# Shaping a nanobody against a Sphingomonas DUF4170 protein

The target, a DUF4170 domain-containing protein from Sphingomonas: MSKMHLVFGGRVSDPQTLDFVDLKEVDLVGLFPDYESAEKAWRAAAQRTVDDAEMKYVVVPLHRLLEPELK

The starting nanobody, numbered sequentially along its chain: QVQLQESGGGLVQAGGSLRLSCAASGTDSILLIYGWYRQAPGKERELVAGILSPRITLYADSVKGRFTISRDNAKNTVYLQMNSLKPEDTAVYYCAVGDILSLLRGGSYLYWGQGTQVTVSS

In silico complex, binder last:
Amino acid sequence: MSKMHLVFGGRVSDPQTLDFVDLKEVDLVGLFPDYESAEKAWRAAAQRTVDDAEMKYVVVPLHRLLEPELK
Amino acid sequence: QVQLQESGGGLVQAGGSLRLSCAASGTDSILLIYGWYRQAPGKERELVAGILSPRITLYADSVKGRFTISRDNAKNTVYLQMNSLKPEDTAVYYCAVGDILSLLRGGSYLYWGQGTQVTVSS
């Protein structure tokens, strides 16, 4: 079973945190079926913004959403 | 308090079509991901399709070209159009929504519908 990952980023108020300044301006990079493809996309996005210390990109492991409660 | 209401399941012959709907209420978040999952008897629940925006969608390989996920923001409703149905598509289909910022903050972030049965006869 593929593990879904989200990659997104945006401007943060502090590089040590995930306090995004404006949620309407976040960059939604994509949804990916495994960590390998998500990491590749994350690395590309981070490289594109390497000169902007206030831009932060993250990988969100949504795969835990695949464990439904049985009825 | 997010609530999800699924509809559109039923019995259909192989080759037929069904359209599932999932109406969502109780959220103001803008970083929401919707998904359709399915679970057949004796199998693990699997992701069928996901949507974050009209340009950011994901499909399981087994449904690509046959299923289409879409979202109507004005109605807060997510759809799964299922064409060229096969008996192996038989499952309970679940709508889910994830609040991505709640996930990052360590809070409750995932909400599920109750499921709708899809049965495809040969």

All structures and binding effects here are computed predictions, not laboratory measurements.

## Round 1

The first swap is glutamine in place of the binder's Leu52, a CDR2 residue resting on target Leu6 and Leu28. The short version for this swap: likely no change in binding.

Gln52 keeps Leu28 but leaves Leu6. The pose shifts and binder Ile33 picks up Leu6, which may compensate. The starting design remains the template, the best so far.

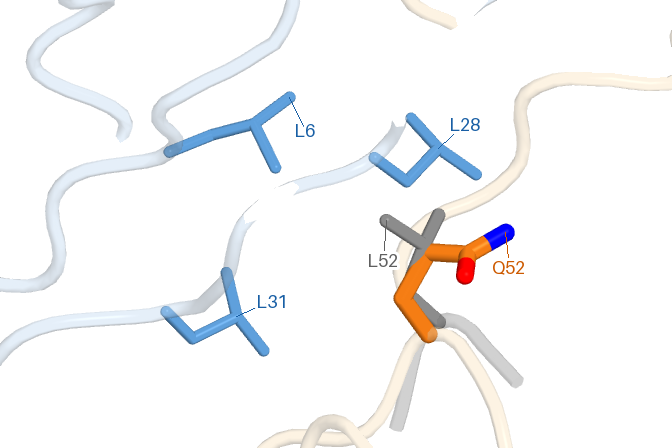
Glutamine (orange) in place of Leu52 (gray), with target Leu6, Leu28 and Leu31 (blue). These views use one predicted model apiece and draw its polar contacts as dashes; the discussion ignores those that don't recur across predictions.

## Round 2

Next is isoleucine in place of CDR3 Ser108, which has no consistent contact with the target. In this binder, the swap is not predicted to alter binding.

Isoleucine finds no lasting partner either, so its extra hydrophobic surface apparently goes unused. The template stands.

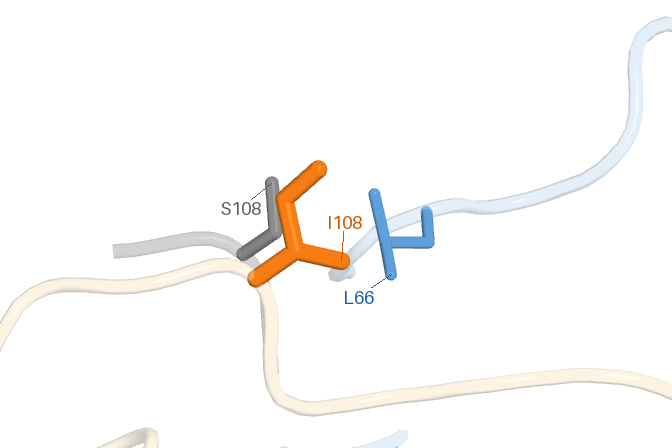
Isoleucine in place of Ser108 with target Leu66, the old binder overlaid on the new pose.

## Round 3

Alanine goes in place of Leu104, which reaches from CDR3 to target Phe8, Leu18 and Val60. Alanine at 104 — predicted call: better.

Ala104 keeps only Phe8, while binder Leu52 gains target Leu31 and binder Trp112 gains target Leu66. Perhaps the smaller side chain lets the rest of the nanobody settle more comfortably. This becomes the template.

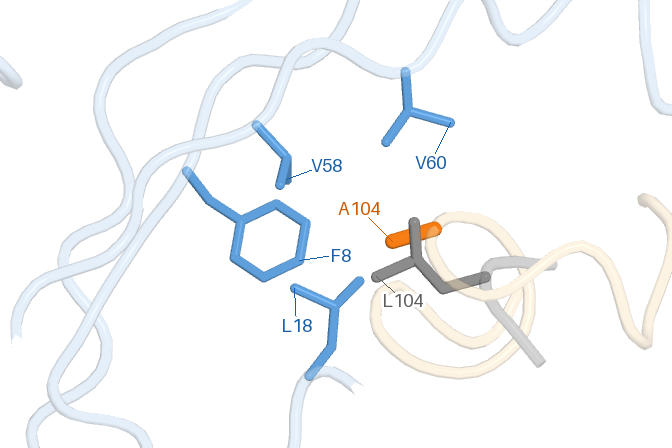
Alanine in place of Leu104, with target Phe8, Leu18, Val58 and Val60.

## Round 4

This round puts leucine in place of Ile33, isoleucine in place of both Thr57 and Ser108, and arginine in place of Leu110. Ile33, in CDR1, lies against target Leu31 and Leu62. Thr57 grazes target Leu31, Ser108 grazes Leu65, and Leu110 brushes Leu62 and Leu65 through Glu67. The short version for this set: likely far better binding.

In a shifted pose, Leu33 meets the target's helical Leu62, Leu65 and Leu66, and Ile108 meets Arg64. Ile57 has no regular partner. Arg110 hydrogen-bonds to the target backbone at Leu65 and Glu67, and framework Tyr37 gains a bond to the Leu65 backbone. Satisfying exposed backbone near a helix end plausibly helps, though no single swap can take the credit. All four enter the template.

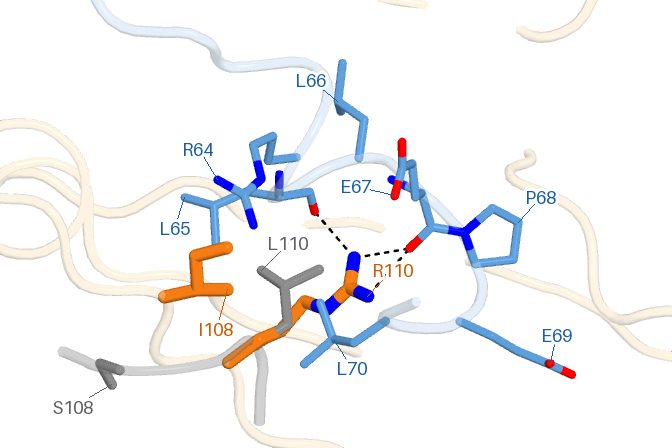
Arginine in place of Leu110 and isoleucine in place of Ser108 with target Arg64 through Leu70, the old binder overlaid on the new pose.

## Round 5

CDR3 takes leucine in place of Ile100, tyrosine in place of Ala104, isoleucine in place of Arg105 and methionine in place of Arg110. Ile100 touches target Leu6 and Phe8, and Ala104 touches Phe8. Arg105 bonds to the target backbone at Thr17 and Leu18, as Arg110 does at Leu65 and Glu67. In this binder, the combination is predicted to reduce binding sharply.

No reliable pose emerges. Neither arginine's replacement can donate side-chain hydrogen bonds, and tyrosine may crowd position 104. The template is unchanged.

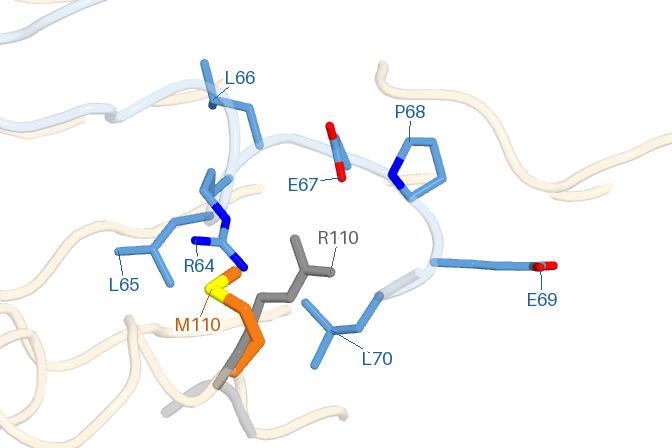
Methionine in place of Arg110 with target Arg64 through Leu70, the variant overlaid on the earlier pose.

## Round 6

Here we have isoleucine in place of Ala104, whose partner is target Phe8. Isoleucine at 104 — predicted call: worse.

Ile104 adds target Leu18 and Val60, but binder Leu103 loses Val60 and Pro61, and binder Leu52 loses target Leu28. As round 3 suggests, bulk here seems to come at the expense of packing elsewhere. Alanine stays.

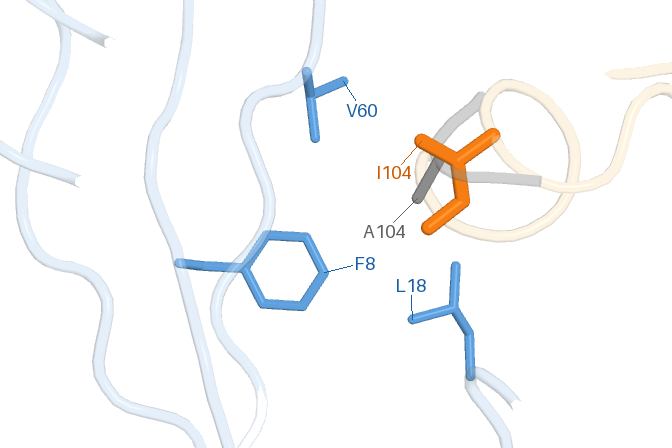
Isoleucine in place of Ala104, with target Phe8, Leu18 and Val60.

## Round 7

The swaps are proline in place of both Gly98 and Ile108, glycine in place of Leu103 and alanine in place of Arg110. Gly98 skims target Leu65, Ile108 touches Arg64, Leu103 covers Val60, Pro61, Leu62 and Leu65, and Arg110 holds the target backbone. The short version for these swaps: likely much worse binding.

The complex cannot be placed with confidence. Two interface side chains are stripped away, and the prolines may distort CDR3. Nothing is kept.

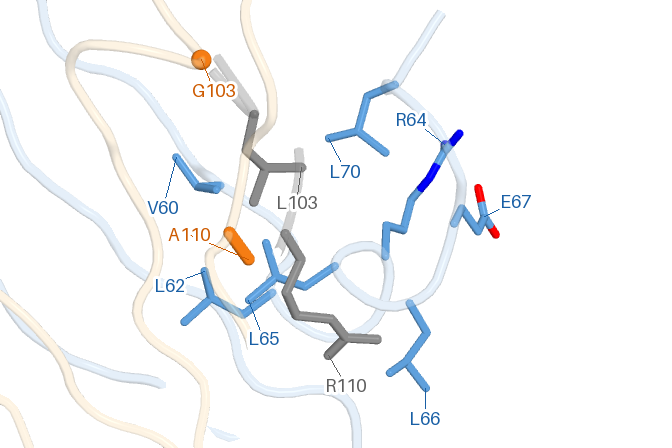
Alanine in place of Arg110 and glycine in place of Leu103, with target Val60, Leu62 and Arg64 through Glu67.

## Round 8

Now come proline in place of Leu33, serine in place of Asp99, phenylalanine in place of Leu101 and threonine in place of Ile108. Leu33 sits on the target's helical leucines, Asp99 grazes Leu65, Leu101 touches Phe8, Phe20 and Leu23, and Ile108 touches Arg64. In this binder, the set is expected to reduce binding greatly.

There is no dependable pose to inspect. Proline could disturb the backbone at 33, but the other swaps may contribute. The template holds.

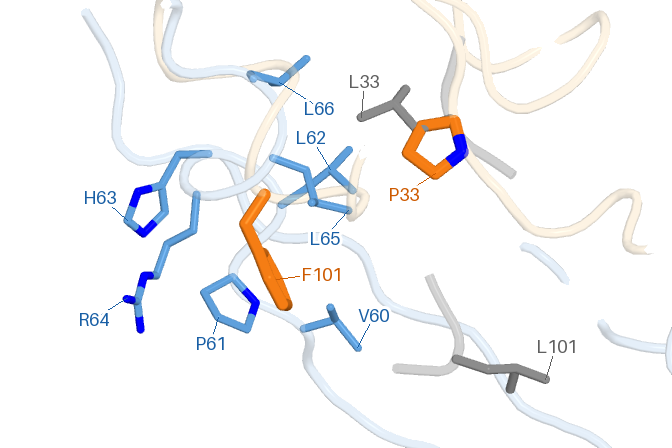
Phenylalanine in place of Leu101 and proline in place of Leu33 with target Val60 through Leu66, the variant overlaid on the earlier pose.

## Round 9

This variant has alanine in place of Leu33, asparagine in place of Gly98, serine in place of Ala104 and aspartate in place of Arg110. The outgoing residues meet, respectively, the target's helical leucines, the edge of Leu65, Phe8, and the Leu65 and Glu67 backbone. These four together — predicted call: far worse.

The pose moves, with Ala33, Asp110 and binder Tyr37 all bonding to target His63. Position 33 loses the leucines, Ser104 leaves Phe8, and Tyr37 releases the Leu65 and Leu66 backbone. The new polar contacts seem a poor exchange, and the template stays.

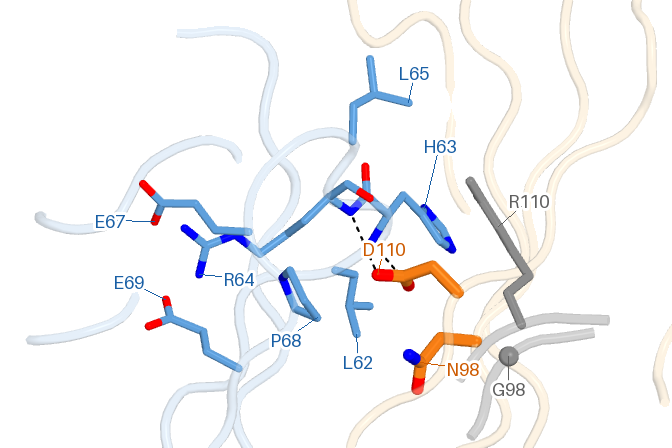
Aspartate in place of Arg110 and asparagine in place of Gly98, with target Leu62 through Leu65 and Glu67.

## Round 10

Phenylalanine goes in place of Leu33, which contacts target Leu62, Leu65 and Leu66. The short version for phenylalanine here: likely no change.

The ring keeps Leu62 and Leu66, so this patch appears to accept either hydrophobic shape. The template retains leucine.

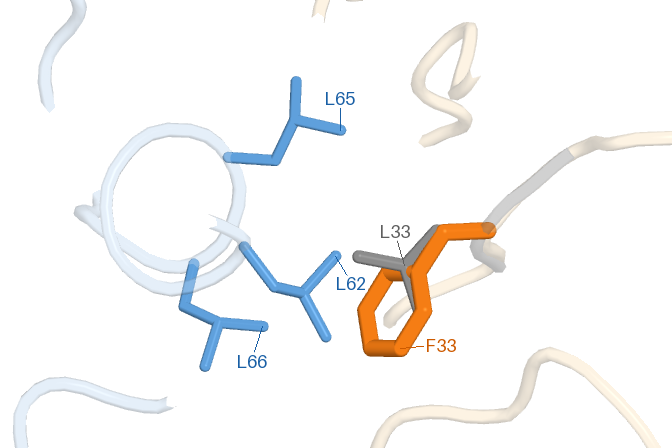
Phenylalanine in place of Leu33, with target Leu62, Leu65 and Leu66.

## Round 11

This time it is lysine in place of both Leu33 and Gly98, phenylalanine in place of Leu103 and asparagine in place of Arg110. All four originals touch target Leu65, Gly98 only lightly, and Leu33 and Leu103 also share Leu62. In this binder, the combination is predicted to weaken binding severely.

The pose is too uncertain to read. Lysine charges would be costly to bury against leucines, and asparagine lacks arginine's reach. None is carried forward.

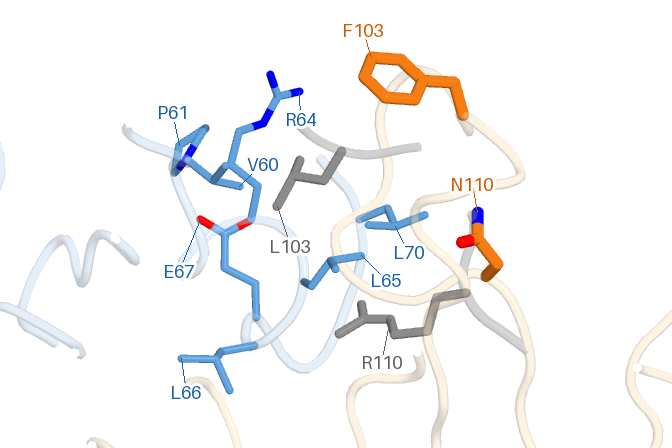
Phenylalanine in place of Leu103 and asparagine in place of Arg110 with target Val60, Pro61 and Arg64 through Glu67, the variant overlaid on the earlier pose.

## Round 12

The swap is valine in place of Ile108, which leans on target Arg64. Valine at 108 — predicted call: no difference.

Valine still reaches Arg64, so isoleucine's extra carbon looks dispensable. Ile108 remains in the template.

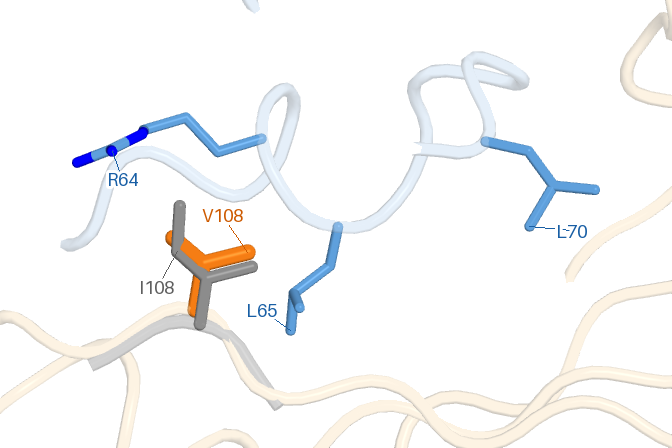
Valine in place of Ile108, with target Arg64, Leu65 and Leu70.

## Round 13

Here are threonine in place of Leu33, glycine in place of Leu58, phenylalanine in place of Leu103 and asparagine in place of Tyr109. Leu33 and Leu103 flank target Leu62 and Leu65, CDR2 Leu58 touches target Leu31 and Leu66, and Tyr109 brushes Leu65. The short version for this group: likely far worse binding.

Asn109 meets Leu65, but Thr33 and Phe103 both lose Leu62, and Gly58 has no stable contact. Thinner hydrophobic coverage is a plausible cause. The template stands.

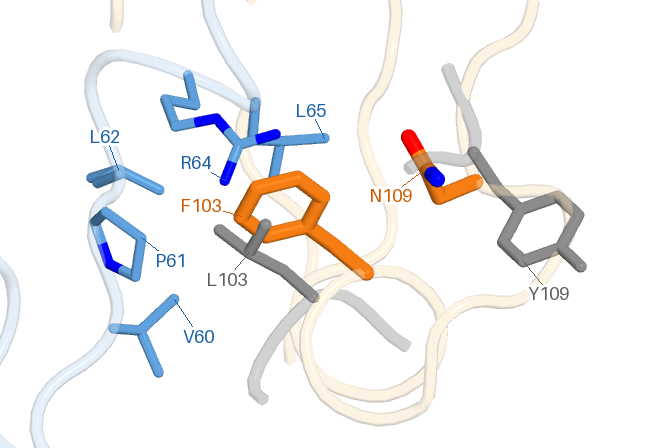
Phenylalanine in place of Leu103 and asparagine in place of Tyr109, with target Val60, Pro61, Leu62, Arg64 and Leu65.

## Round 14

This round brings valine in place of both Ile30 and Ala104, glutamine in place of Leu101 and lysine in place of Arg110. Ile30, in CDR1, touches target Leu23 and Lys24, Leu101 touches Phe8, Phe20 and Leu23, Ala104 touches Phe8, and Arg110 bonds to target backbone. In this binder, these swaps are predicted to reduce binding heavily.

Val30 and Lys110 preserve the old contacts. However, Gln101 loses both phenylalanines, Val104 leaves Phe8, and binder Leu103 slips off Pro61 and Leu62. That lost packing is the likelier explanation. Nothing is adopted.

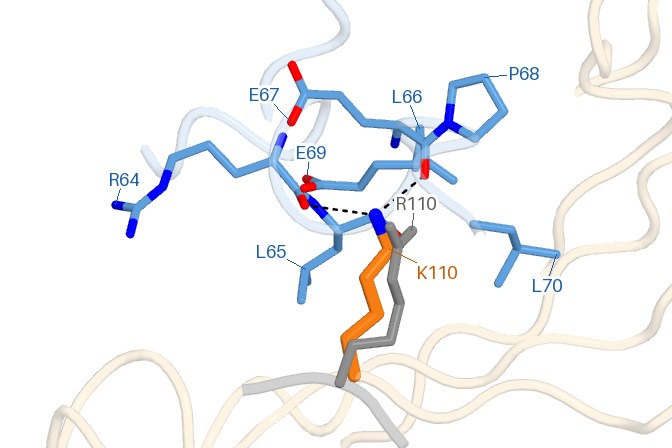
Lysine in place of Arg110, with target Arg64 through Leu70.

## Round 15

Arginine goes in place of Ile30, the neighbor of target Leu23 and Lys24. Arginine at 30 — predicted call: no difference.

Arg30 only skims Leu23, suggesting that packing here contributes little. The template keeps isoleucine.

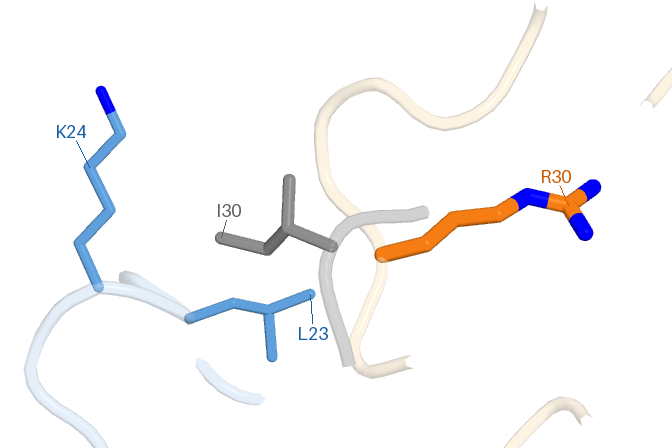
Arginine in place of Ile30, with target Leu23 and Lys24.

## Round 16

Next is isoleucine in place of Leu52, which rests on target Leu6 and Leu28. The short version for isoleucine here: likely better binding.

Ile52 keeps Leu6 and trades Leu28 for Leu62, bridging the target's strand and helix. Since glutamine was neutral in an earlier template, the gain probably reflects shape more than hydrophobicity alone. This becomes the template.

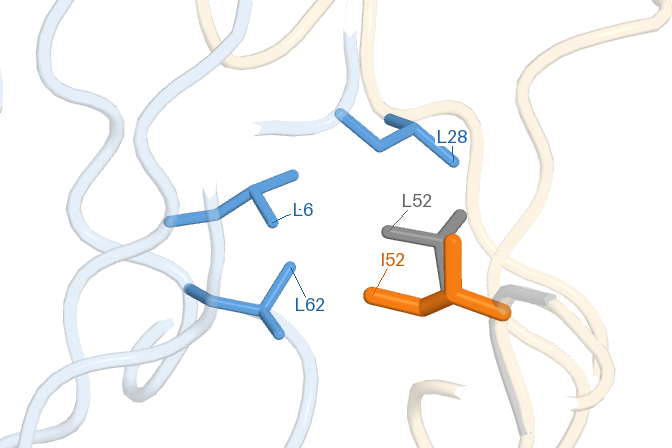
Isoleucine in place of Leu52, with target Leu6, Leu28 and Leu62.

## Round 17

The swaps are phenylalanine in place of Ile30, tryptophan in place of Leu58, leucine in place of Ile100 and glycine in place of Leu103. In that order, the originals touch target Leu23 and Lys24; Leu31 and Leu66; Leu6, Phe8 and Leu62; and Val60 through Leu62 plus Leu65. In this binder, the set is predicted to reduce binding substantially.

Trp58 adds target Met4 and Leu62, but Leu100 keeps only Leu6, while Phe30 and Gly103 make glancing contact. The CDR3 losses probably outweigh the tryptophan's gains. The template is unchanged.

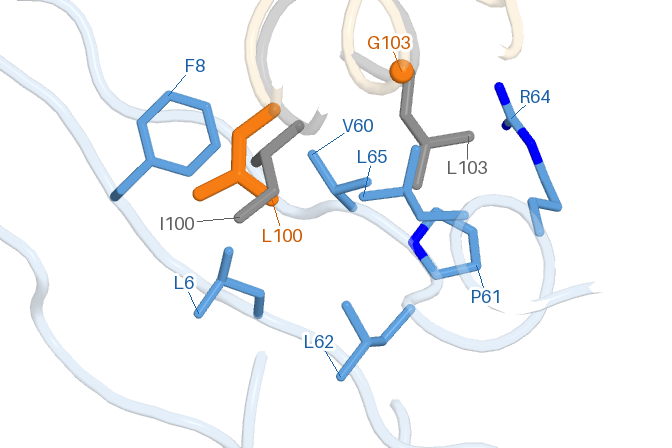
Leucine in place of Ile100 and glycine in place of Leu103, with target Leu6, Phe8, Val60, Pro61, Leu62, Arg64 and Leu65.

## The best design and what the target wants

The best design comes from round 16 and carries Leu33, Ile52, Ile57, Ala104, Ile108 and Arg110. Its interface is confidently modelled, and its predicted binding is far better than at the start.

Its sequence: QVQLQESGGGLVQAGGSLRLSCAASGTDSILLLYGWYRQAPGKERELVAGIISPRIILYADSVKGRFTISRDNAKNTVYLQMNSLKPEDTAVYYCAVGDILSLARGGIYRYWGQGTQVTVSS

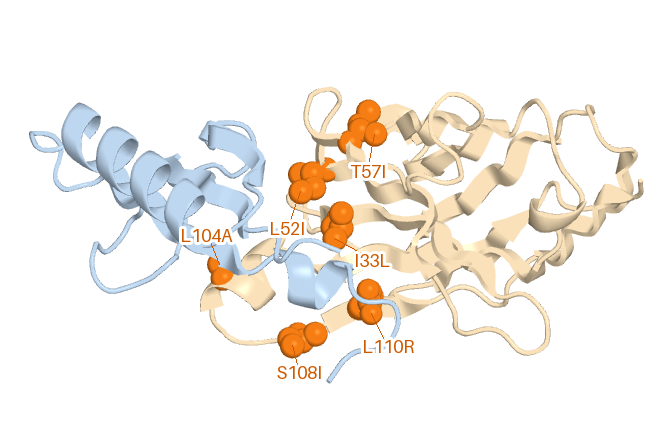
The final complex, target pale blue and binder pale orange, with side chains that differ from the start as orange spheres.

The predictions favor well-fitted hydrophobic cover over the target's Leu6, Phe8, Val60, Leu62, Leu65 and Leu66. On the binder, that means leucine or phenylalanine at 33, isoleucine at 52 and a small alanine at 104. Leu58, Ile100, Leu101 and Leu103 complete the surface and look worth keeping, though they were only changed in groups.

Around this patch, the models favor hydrogen-bond donors that reach target backbone: Tyr37 to Leu65 and Leu66, Arg110 to Leu65 and Glu67, and Arg105 to Leu18, with a salt bridge to Asp19. None was tested alone. Binder positions 30 and 108 appear more forgiving.

The predictions argue against leucine or isoleucine at 104, even though they touch more of the target. More tentatively, they disfavor prolines in the binding loops, and glycine or polar residues at 33, 58, 101 and 103.